A binder for this helical site on the DNA-binding protein HU-beta has to deal with a surface that is largely polar. Lysine and arginine lie toward one end, aspartate and glutamate toward the other, and alanine, threonine and methionine offer only modest nonpolar patches among them. Covering charged groups strips away their water, a cost that must be repaid with hydrogen bonds, salt bridges or close packing.

The target sequence: MMNKAELLSTVAERAAMSKKDTARVVDTLMDTIAEALAKGEKVQLVGFGNFEVRERSARKGRNPQTGEEIQIQASKTPAFKPGKALKEKVV

The starting nanobody: QVQLVESGGGSVQAGGSLRLSCAASGQTDDIYRLGWFRQAPGKEREGVAALIPVLGSTYYADSVKGRFTVSLDNAKNTVYLQMNSLKPEDTALYYCAALEPGRGFTPVFEGFDYWGQGTQVTVSA

Backbone model:
């Protein structure tokens, strides 16, 4: 298992960059993606994958424990759709 | 090591304005996010405004949106909080805080590493 600290160290070493500069770049990357998604925009990294917002419409449902009709509110969730090149790496 | 020093606090009547300043010194390259927090007597400290310098992005608590503006003067390493339309509920000790890069993806007002001593803002009815 690789956590964020291990990933940053590995990237810094391979890119011949300091850990501090690498951490700043990675933080900026994640925040830039998050801000684009907050605006409803997609972030497309061709081959690697797309970051996007998935929406569910408001609808009616039923509480499976009580049987009562409930209102299910509209929702948004961030999602990642892997690209072909990334999928092929795990075959 | 980053040092943060707030100034500009004071007393003002409701509806008035104040501008707080926070001068950053030391290893200011270790700053990724800057924030303003406040703590009223008997209450928990809460986030007020935040800014990410490299992006120019700003974030605000709902209670201050439209009234407060955070900004940065890069040449002076100084962050400002312009507080307009002040209410008695804004009375608190206001803190400047800074977050280092690489601390993980965190909510906007969590995980700050460095804190100032605070400057008092008092808003009378």
């Amino acid at each position: 298992m690789m956590n964020k600290a291990e990933l940053l160290s590995t990237v810094a070493e391979r890119a011949a960059m300091s850990k501090k500069d690498t951490a700043r770049v990675v933080d900026t990357l994640m925040d830039t993606i998050a801000e684009a998604l907050a605006k409803g925009e997609k972030v497309q990294l061709v081959g690697f994958g797309n970051f996007e917002v998935r929406e569910r419409s408001a609808r009616k449902g039923r509480n499976p424990q009580t049987g009562e009709e409930i209102q299910i509110q509209a929702s948004k969730t961030p999602a990642f759709k892997p690209g072909k090149a990334l999928k092929e790496k795990v075959v | 090591q980053v040092q943060l020093v707030e100034s500009g606090g004071g007393s003002v009547q409701a509806g008035g304005s104040l501008r707080l300043s926070c001068a950053a010194s030391g290893q200011t390259d270790d700053i990724y996010r800057l924030g303003w927090f406040r703590q009223a007597p008997g209450k928990e400290r809460e986030g007020v405004a935040a800014l990410i310098p490299v992006l120019g992005s700003t974030y605000y608590a709902d209670s201050v949106k439209g009234r407060f503006t955070v900004s940065l003067d890069n040449a002076k390493n100084t962050v400002y909080l312009q507080m307009n339309s002040l209410k008695p509920e804004d009375t608190a000790l206001y803190y400047c805080a800074a977050l280092e890069p690489g601390r993980g993806f965190t909510p906007v007002f969590e995980g700050f590493d460095y804190w100032g001593q605070g400057t008092q803002v008092t808003v009378s009815a």

Numbering runs sequentially along each chain and follows no antibody scheme. Every structure and every verdict on binding here comes from computation, with no experiment behind it.

At the start, the binder's CDR1 hydrogen-bonds to target R24 through the backbones of D29 and I31, while its D30 forms a salt bridge with target K20 and its Y32 lies among target D27, T28 and D31. In CDR2, L55 rests on target T28, and S57 and Y59 both hydrogen-bond to target E35. CDR3 sets P101 against target A23 and R24, the G102 backbone against target D27, and F105 over target M30 and A34. Each trial swaps binder residues in the template, meaning the best design so far.

Trial 1, Y32→W in CDR1, comes out behind in the prediction. The tyrosine lies against target D27 and T28 and hydrogen-bonds to their backbone and to D31. Tryptophan cannot be placed reliably, so I can only infer that a larger ring without the hydroxyl suits this polar spot less well.

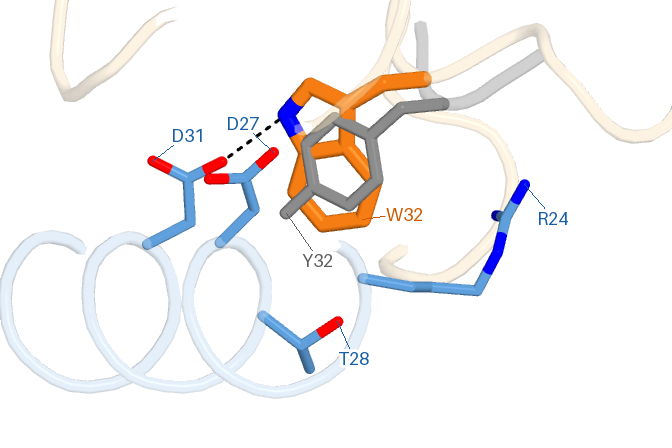
Y32→W beside target R24, D27, T28 and D31, with the old side chain gray, the new one orange and the target's residues blue. Throughout, dashed lines are the polar contacts of just the one model drawn; only those that persist from model to model count as bonds in the text.

Trial 2 makes L55→Y in CDR2 and gives a poorer predicted binder. Leucine leans on target T28, whereas the tyrosine variant has no dependable placement. A rigid aromatic ring may be hard to fit against the helix here.

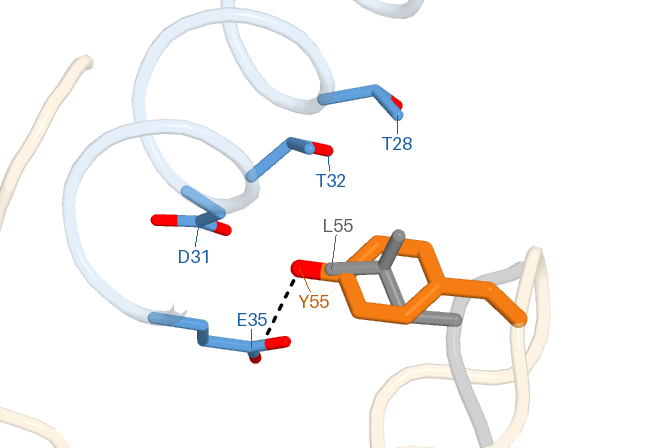
L55→Y with target T28, D31, T32 and E35.

With P101→E in CDR3, trial 3 is less likely to bind, by the model. Proline sits against target A23 and R24, and where glutamate would go is uncertain. Pairing with the arginine sounds attractive, but the swap probably trades a nonpolar contact for a charge uncomfortably near target D27.

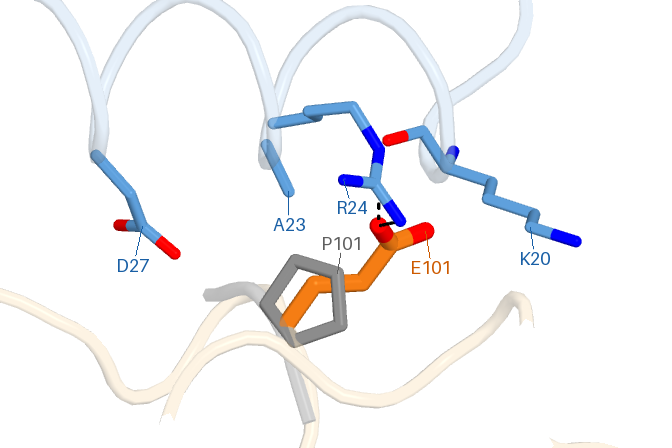
P101→E near target K20, A23, R24 and D27.

Trial 4, L55→M, comes out ahead in the prediction. Where leucine reaches only target T28, methionine lies along T28, D31 and E35, on successive helical turns. Its unbranched, flexible chain plausibly follows the surface and covers the carbon portions of those side chains without adding charge. M55 joins the template.

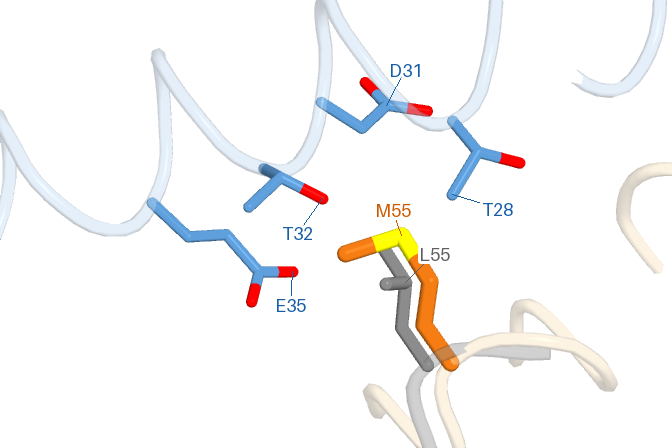
L55→M with target T28, D31, T32 and E35.

Trial 5 combines Y32→R + F105→Y and falls far behind in the prediction. In the template, Y32 touches and hydrogen-bonds to target D27 and D31, while F105 covers target M30 and A34. Neither new residue is placed with confidence. Arginine may miss the tyrosine's geometry despite its complementary charge, or the new hydroxyl may be unwelcome on a nonpolar patch; the pair does not say which.

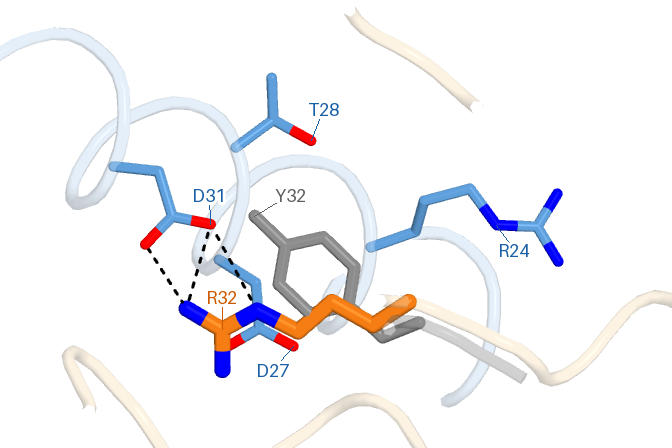
Y32→R beside target R24, D27, T28 and D31.

In trial 6, Y32→K + M55→I yields a much poorer predicted binder. Both original residues contact target D31, one from CDR1 and one from CDR2, and the variant has no trustworthy arrangement. Blame cannot be divided, but a positive charge near the target's aspartates again seems insufficient to make up for what is removed.

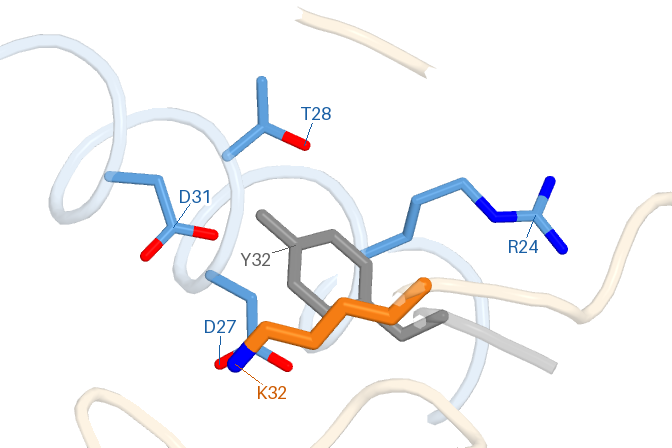
Y32→K beside target R24, D27, T28 and D31.

Y32→F, in trial 7, leaves the design less likely to bind, by the model. This removes only the hydroxyl, the side chain's means of hydrogen bonding around target D27 and D31. The phenylalanine's contacts are unresolved, but so clean a comparison suggests that the ring alone is not enough.

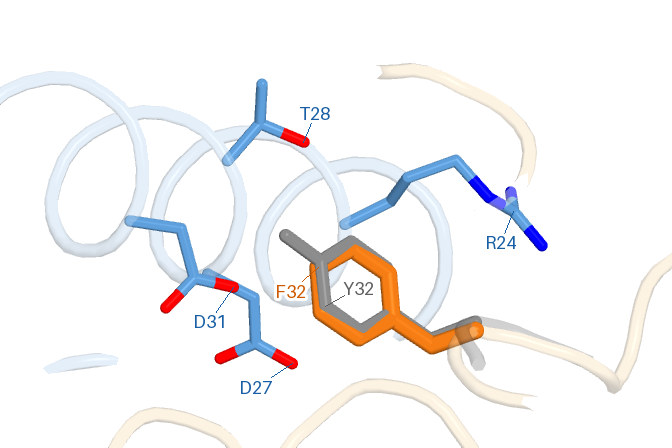
Y32→F beside target R24, D27, T28 and D31.

Trial 8, D29→Y + M55→H, comes out far behind in the prediction. In this template, binder D29 has a salt bridge to target K20 as well as its backbone bond to R24, and M55 spans target T28, D31 and E35. The model settles on no convincing complex. Losing the carboxylate, replacing a pliable chain with a polar ring, or both could be responsible.

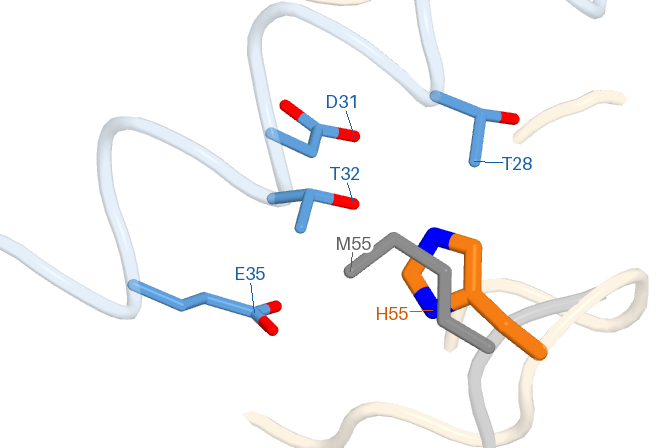
M55→H with target T28, D31, T32 and E35.

Trial 9 pairs S57→N + F105→W and is a poorer predicted binder. Tryptophan keeps target M30 and A34 and adds packing and a hydrogen bond with target D31. Asparagine, however, only grazes target E35, where serine makes a hydrogen bond. Binder Y59 loses its bond to E35 too, and M55 comes away from target T28 and E35. The damage across CDR2 seems to outweigh the new CDR3 contacts, though either swap could have caused it.

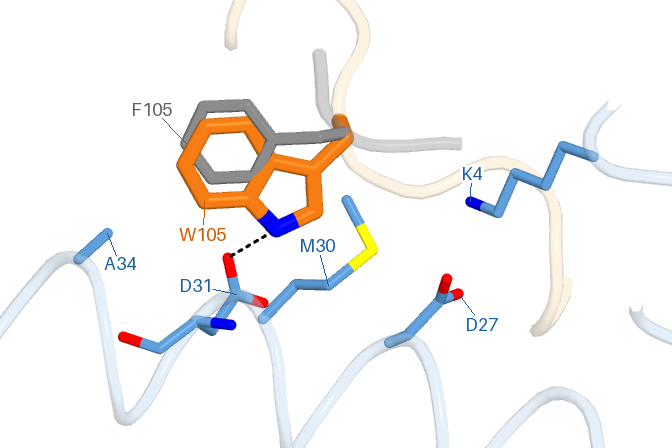
F105→W among target K4, D27, M30, D31 and A34.

Trial 10, D30→S in CDR1, comes out about level in the prediction. The salt bridge to target K20 becomes a hydrogen bond, which suggests that this charge pair is dispensable. The template keeps D30.

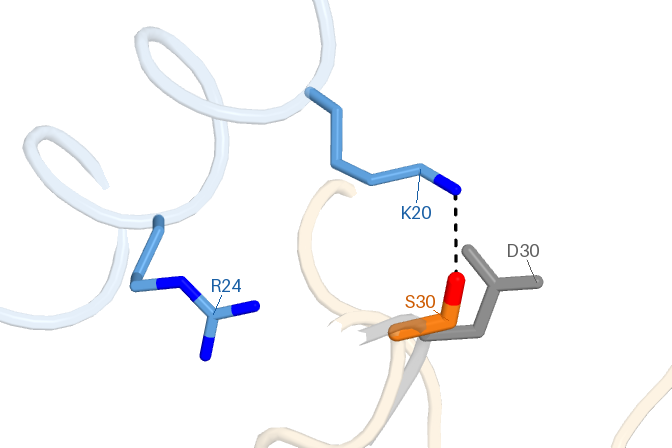
D30→S near target K20 and R24.

Trial 11 applies Y32→W to the template that now carries M55, and the result is much less likely to bind, by the model. Tyrosine's bonds to target D31 and the D27 backbone give way to an undetermined position for the indole. The change in CDR2 evidently does not make tryptophan acceptable here.

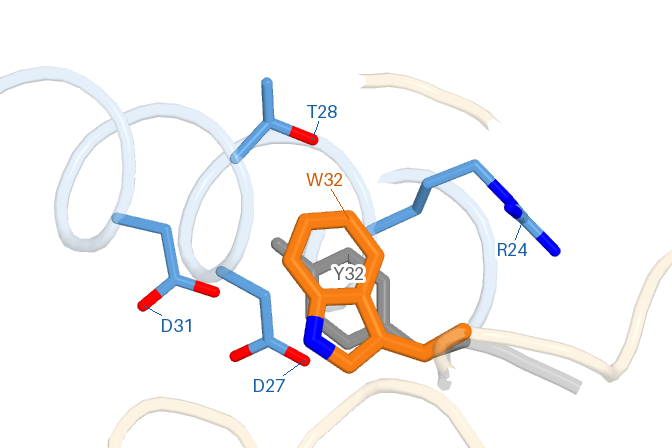
Y32→W beside target R24, D27, T28 and D31.

I52→T + M55→I, both in CDR2, puts trial 12 behind in the prediction. Position 52 only brushes target D31 with either residue. Isoleucine at 55 keeps target D31 and E35 but loses T28, as might be expected of a shorter, branched chain. Elsewhere, binder R33 gains a salt bridge to target D31 and Y59 loses its bond to target E35, so the new charge pair apparently fails to cover the losses.

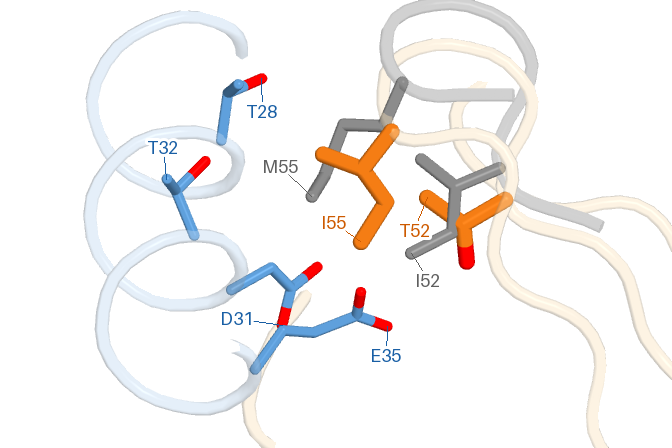
I52→T + M55→I with target T28, D31, T32 and E35.

Trial 13 makes D30→Y and is about as good a predicted binder as the template, which stays unchanged. The ring lies against target K20 in place of the salt bridge. Taken with the serine result, this suggests that charge pairing, hydrogen bonding and packing serve about equally well at this lysine.

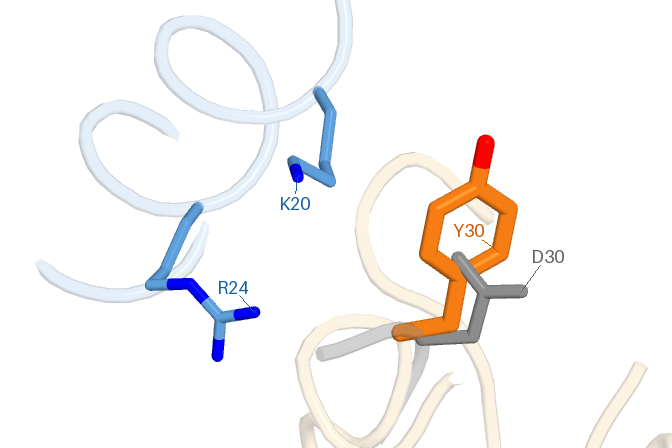
D30→Y near target K20 and R24.

In trial 14, G102→K in CDR3 lands far behind in the prediction. Glycine hydrogen-bonds to target D27 through its backbone, and the lysine variant cannot be positioned with any assurance. My reading is that this close approach needs glycine's small size or conformational freedom, and that an opposite charge is no substitute.

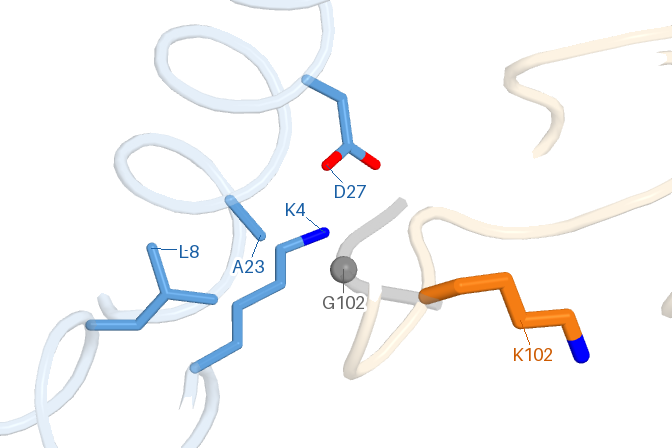
G102→K among target K4, L8, A23 and D27.

Trial 15, I31→L in CDR1, makes no real difference to the prediction. The hydrogen bond to target R24 comes from the backbone and survives the swap, which probably explains the tolerance. Binder D30 picks up some packing against target K20, but the template retains I31.

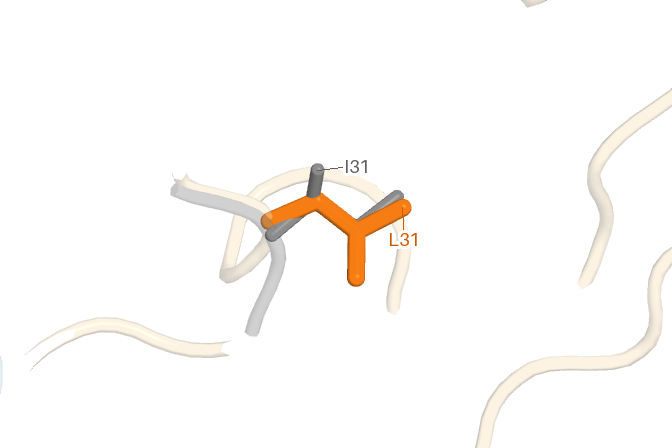
I31→L, with no target residue near enough to be drawn.

With P101→V + R103→Q in CDR3, trial 16 is a better predicted binder. Valine covers target A23 and R24 as proline does, position 103 stays at the fringe of target K4 and D27, and binder D30 gains packing on target K20. These contacts hardly explain the gain. Valine may let the loop relax, or glutamine may ease repulsion from K4, but neither swap is tested alone. Both enter the template.

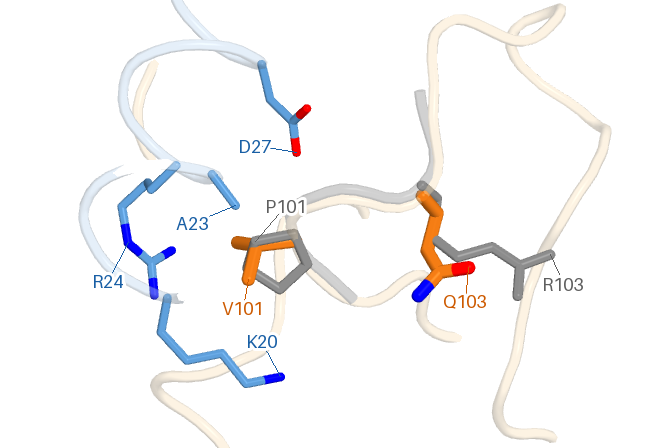
P101→V + R103→Q near target K20, A23, R24 and D27.

Trial 17, Y32→N + G104→S, is less likely to bind, by the model. Asparagine scarcely reaches target D27 and D31, giving up tyrosine's packing and hydrogen bonds, while position 104 stays marginal to target K4. Binder M55 also loses target T28, and F105 loses target D31 and A34. The shortened residue 32 is the likelier cause, given the single swaps there, although serine cannot be cleared.

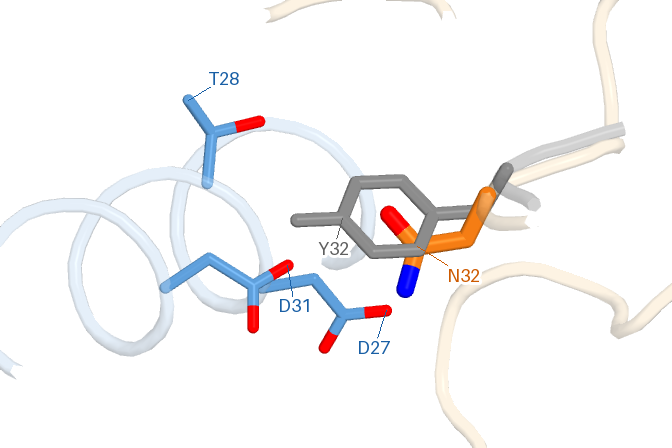
Y32→N beside target D27, T28 and D31.

G104→N in CDR3 brings trial 18 out ahead in the prediction. Asparagine, like glycine, only skims target K4, and binder F105 actually loses its contact with target A34. The contacts do not account for this improvement. N104 is carried into the template.

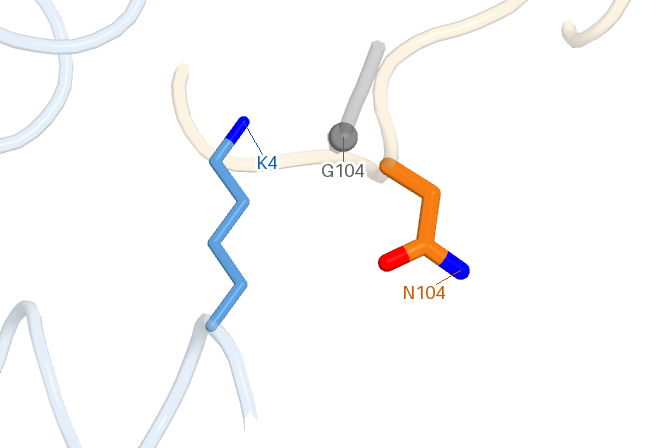
G104→N near target K4.

Trial 19, D29→E in CDR1, is about as likely to bind as the template, by the model. The longer side chain keeps the charge, and the backbone bond to target R24 persists. Binder I52 loses its packing against target D31 at no apparent cost, and D29 stays.

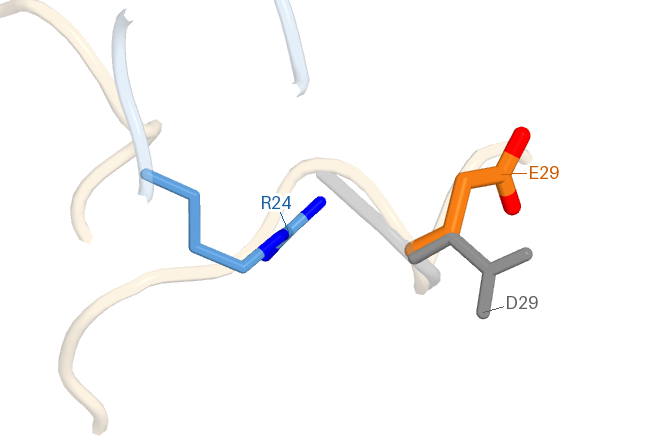
D29→E near target R24.

The best design is therefore the one from trial 18, carrying L55→M + P101→V + R103→Q + G104→N. It is a far better predicted binder than the starting nanobody, although confidence in its modelled interface is only moderate.

Its sequence: QVQLVESGGGSVQAGGSLRLSCAASGQTDDIYRLGWFRQAPGKEREGVAALIPVMGSTYYADSVKGRFTVSLDNAKNTVYLQMNSLKPEDTALYYCAALEVGQNFTPVFEGFDYWGQGTQVTVSA

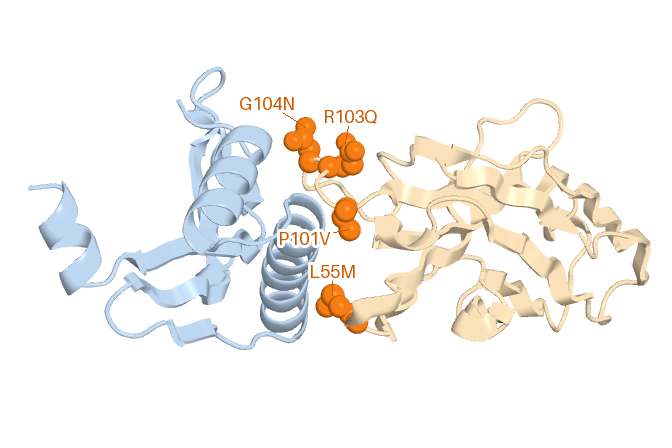
The whole final complex, with the target pale blue, the binder pale orange and the side chains that differ from the start as orange spheres.

Against this target, the predictions favor a binder that meets the acidic stretch of the helix with well-placed neutral groups. Binder position 32 does best as tyrosine, whose ring and hydroxyl together engage target D27, T28 and D31. Position 55 prefers flexible, nonpolar methionine, which ends up along target T28, D31, T32 and E35. Beside it, binder S57 and Y59 supply hydroxyls to E35, and both designs seen to lose the Y59 bond fall behind.

In CDR3, the predictions favor a compact nonpolar residue at 101 against target A23 and R24, and glycine at 102 for the backbone bond to target D27. Neutral amides follow at 103 and 104, with the Q103 backbone bonding to target K4, though why they are favored is uncertain. Phenylalanine at 105 covers target M30, and its replacements are tested only in pairs. Binder positions 29 to 31 are more forgiving, accepting conservative swaps at 29 and 31 and quite different side chains at 30.

What the predictions disfavor is replacing Y32, even with another aromatic, putting a ring or a branched chain at 55, and placing glutamate at 101 or lysine at 102. Every design that introduces a charge at a neutral interface position fares worse, even with an opposite charge nearby, so fit and hydrogen-bond geometry appear to be better guides here than charge matching.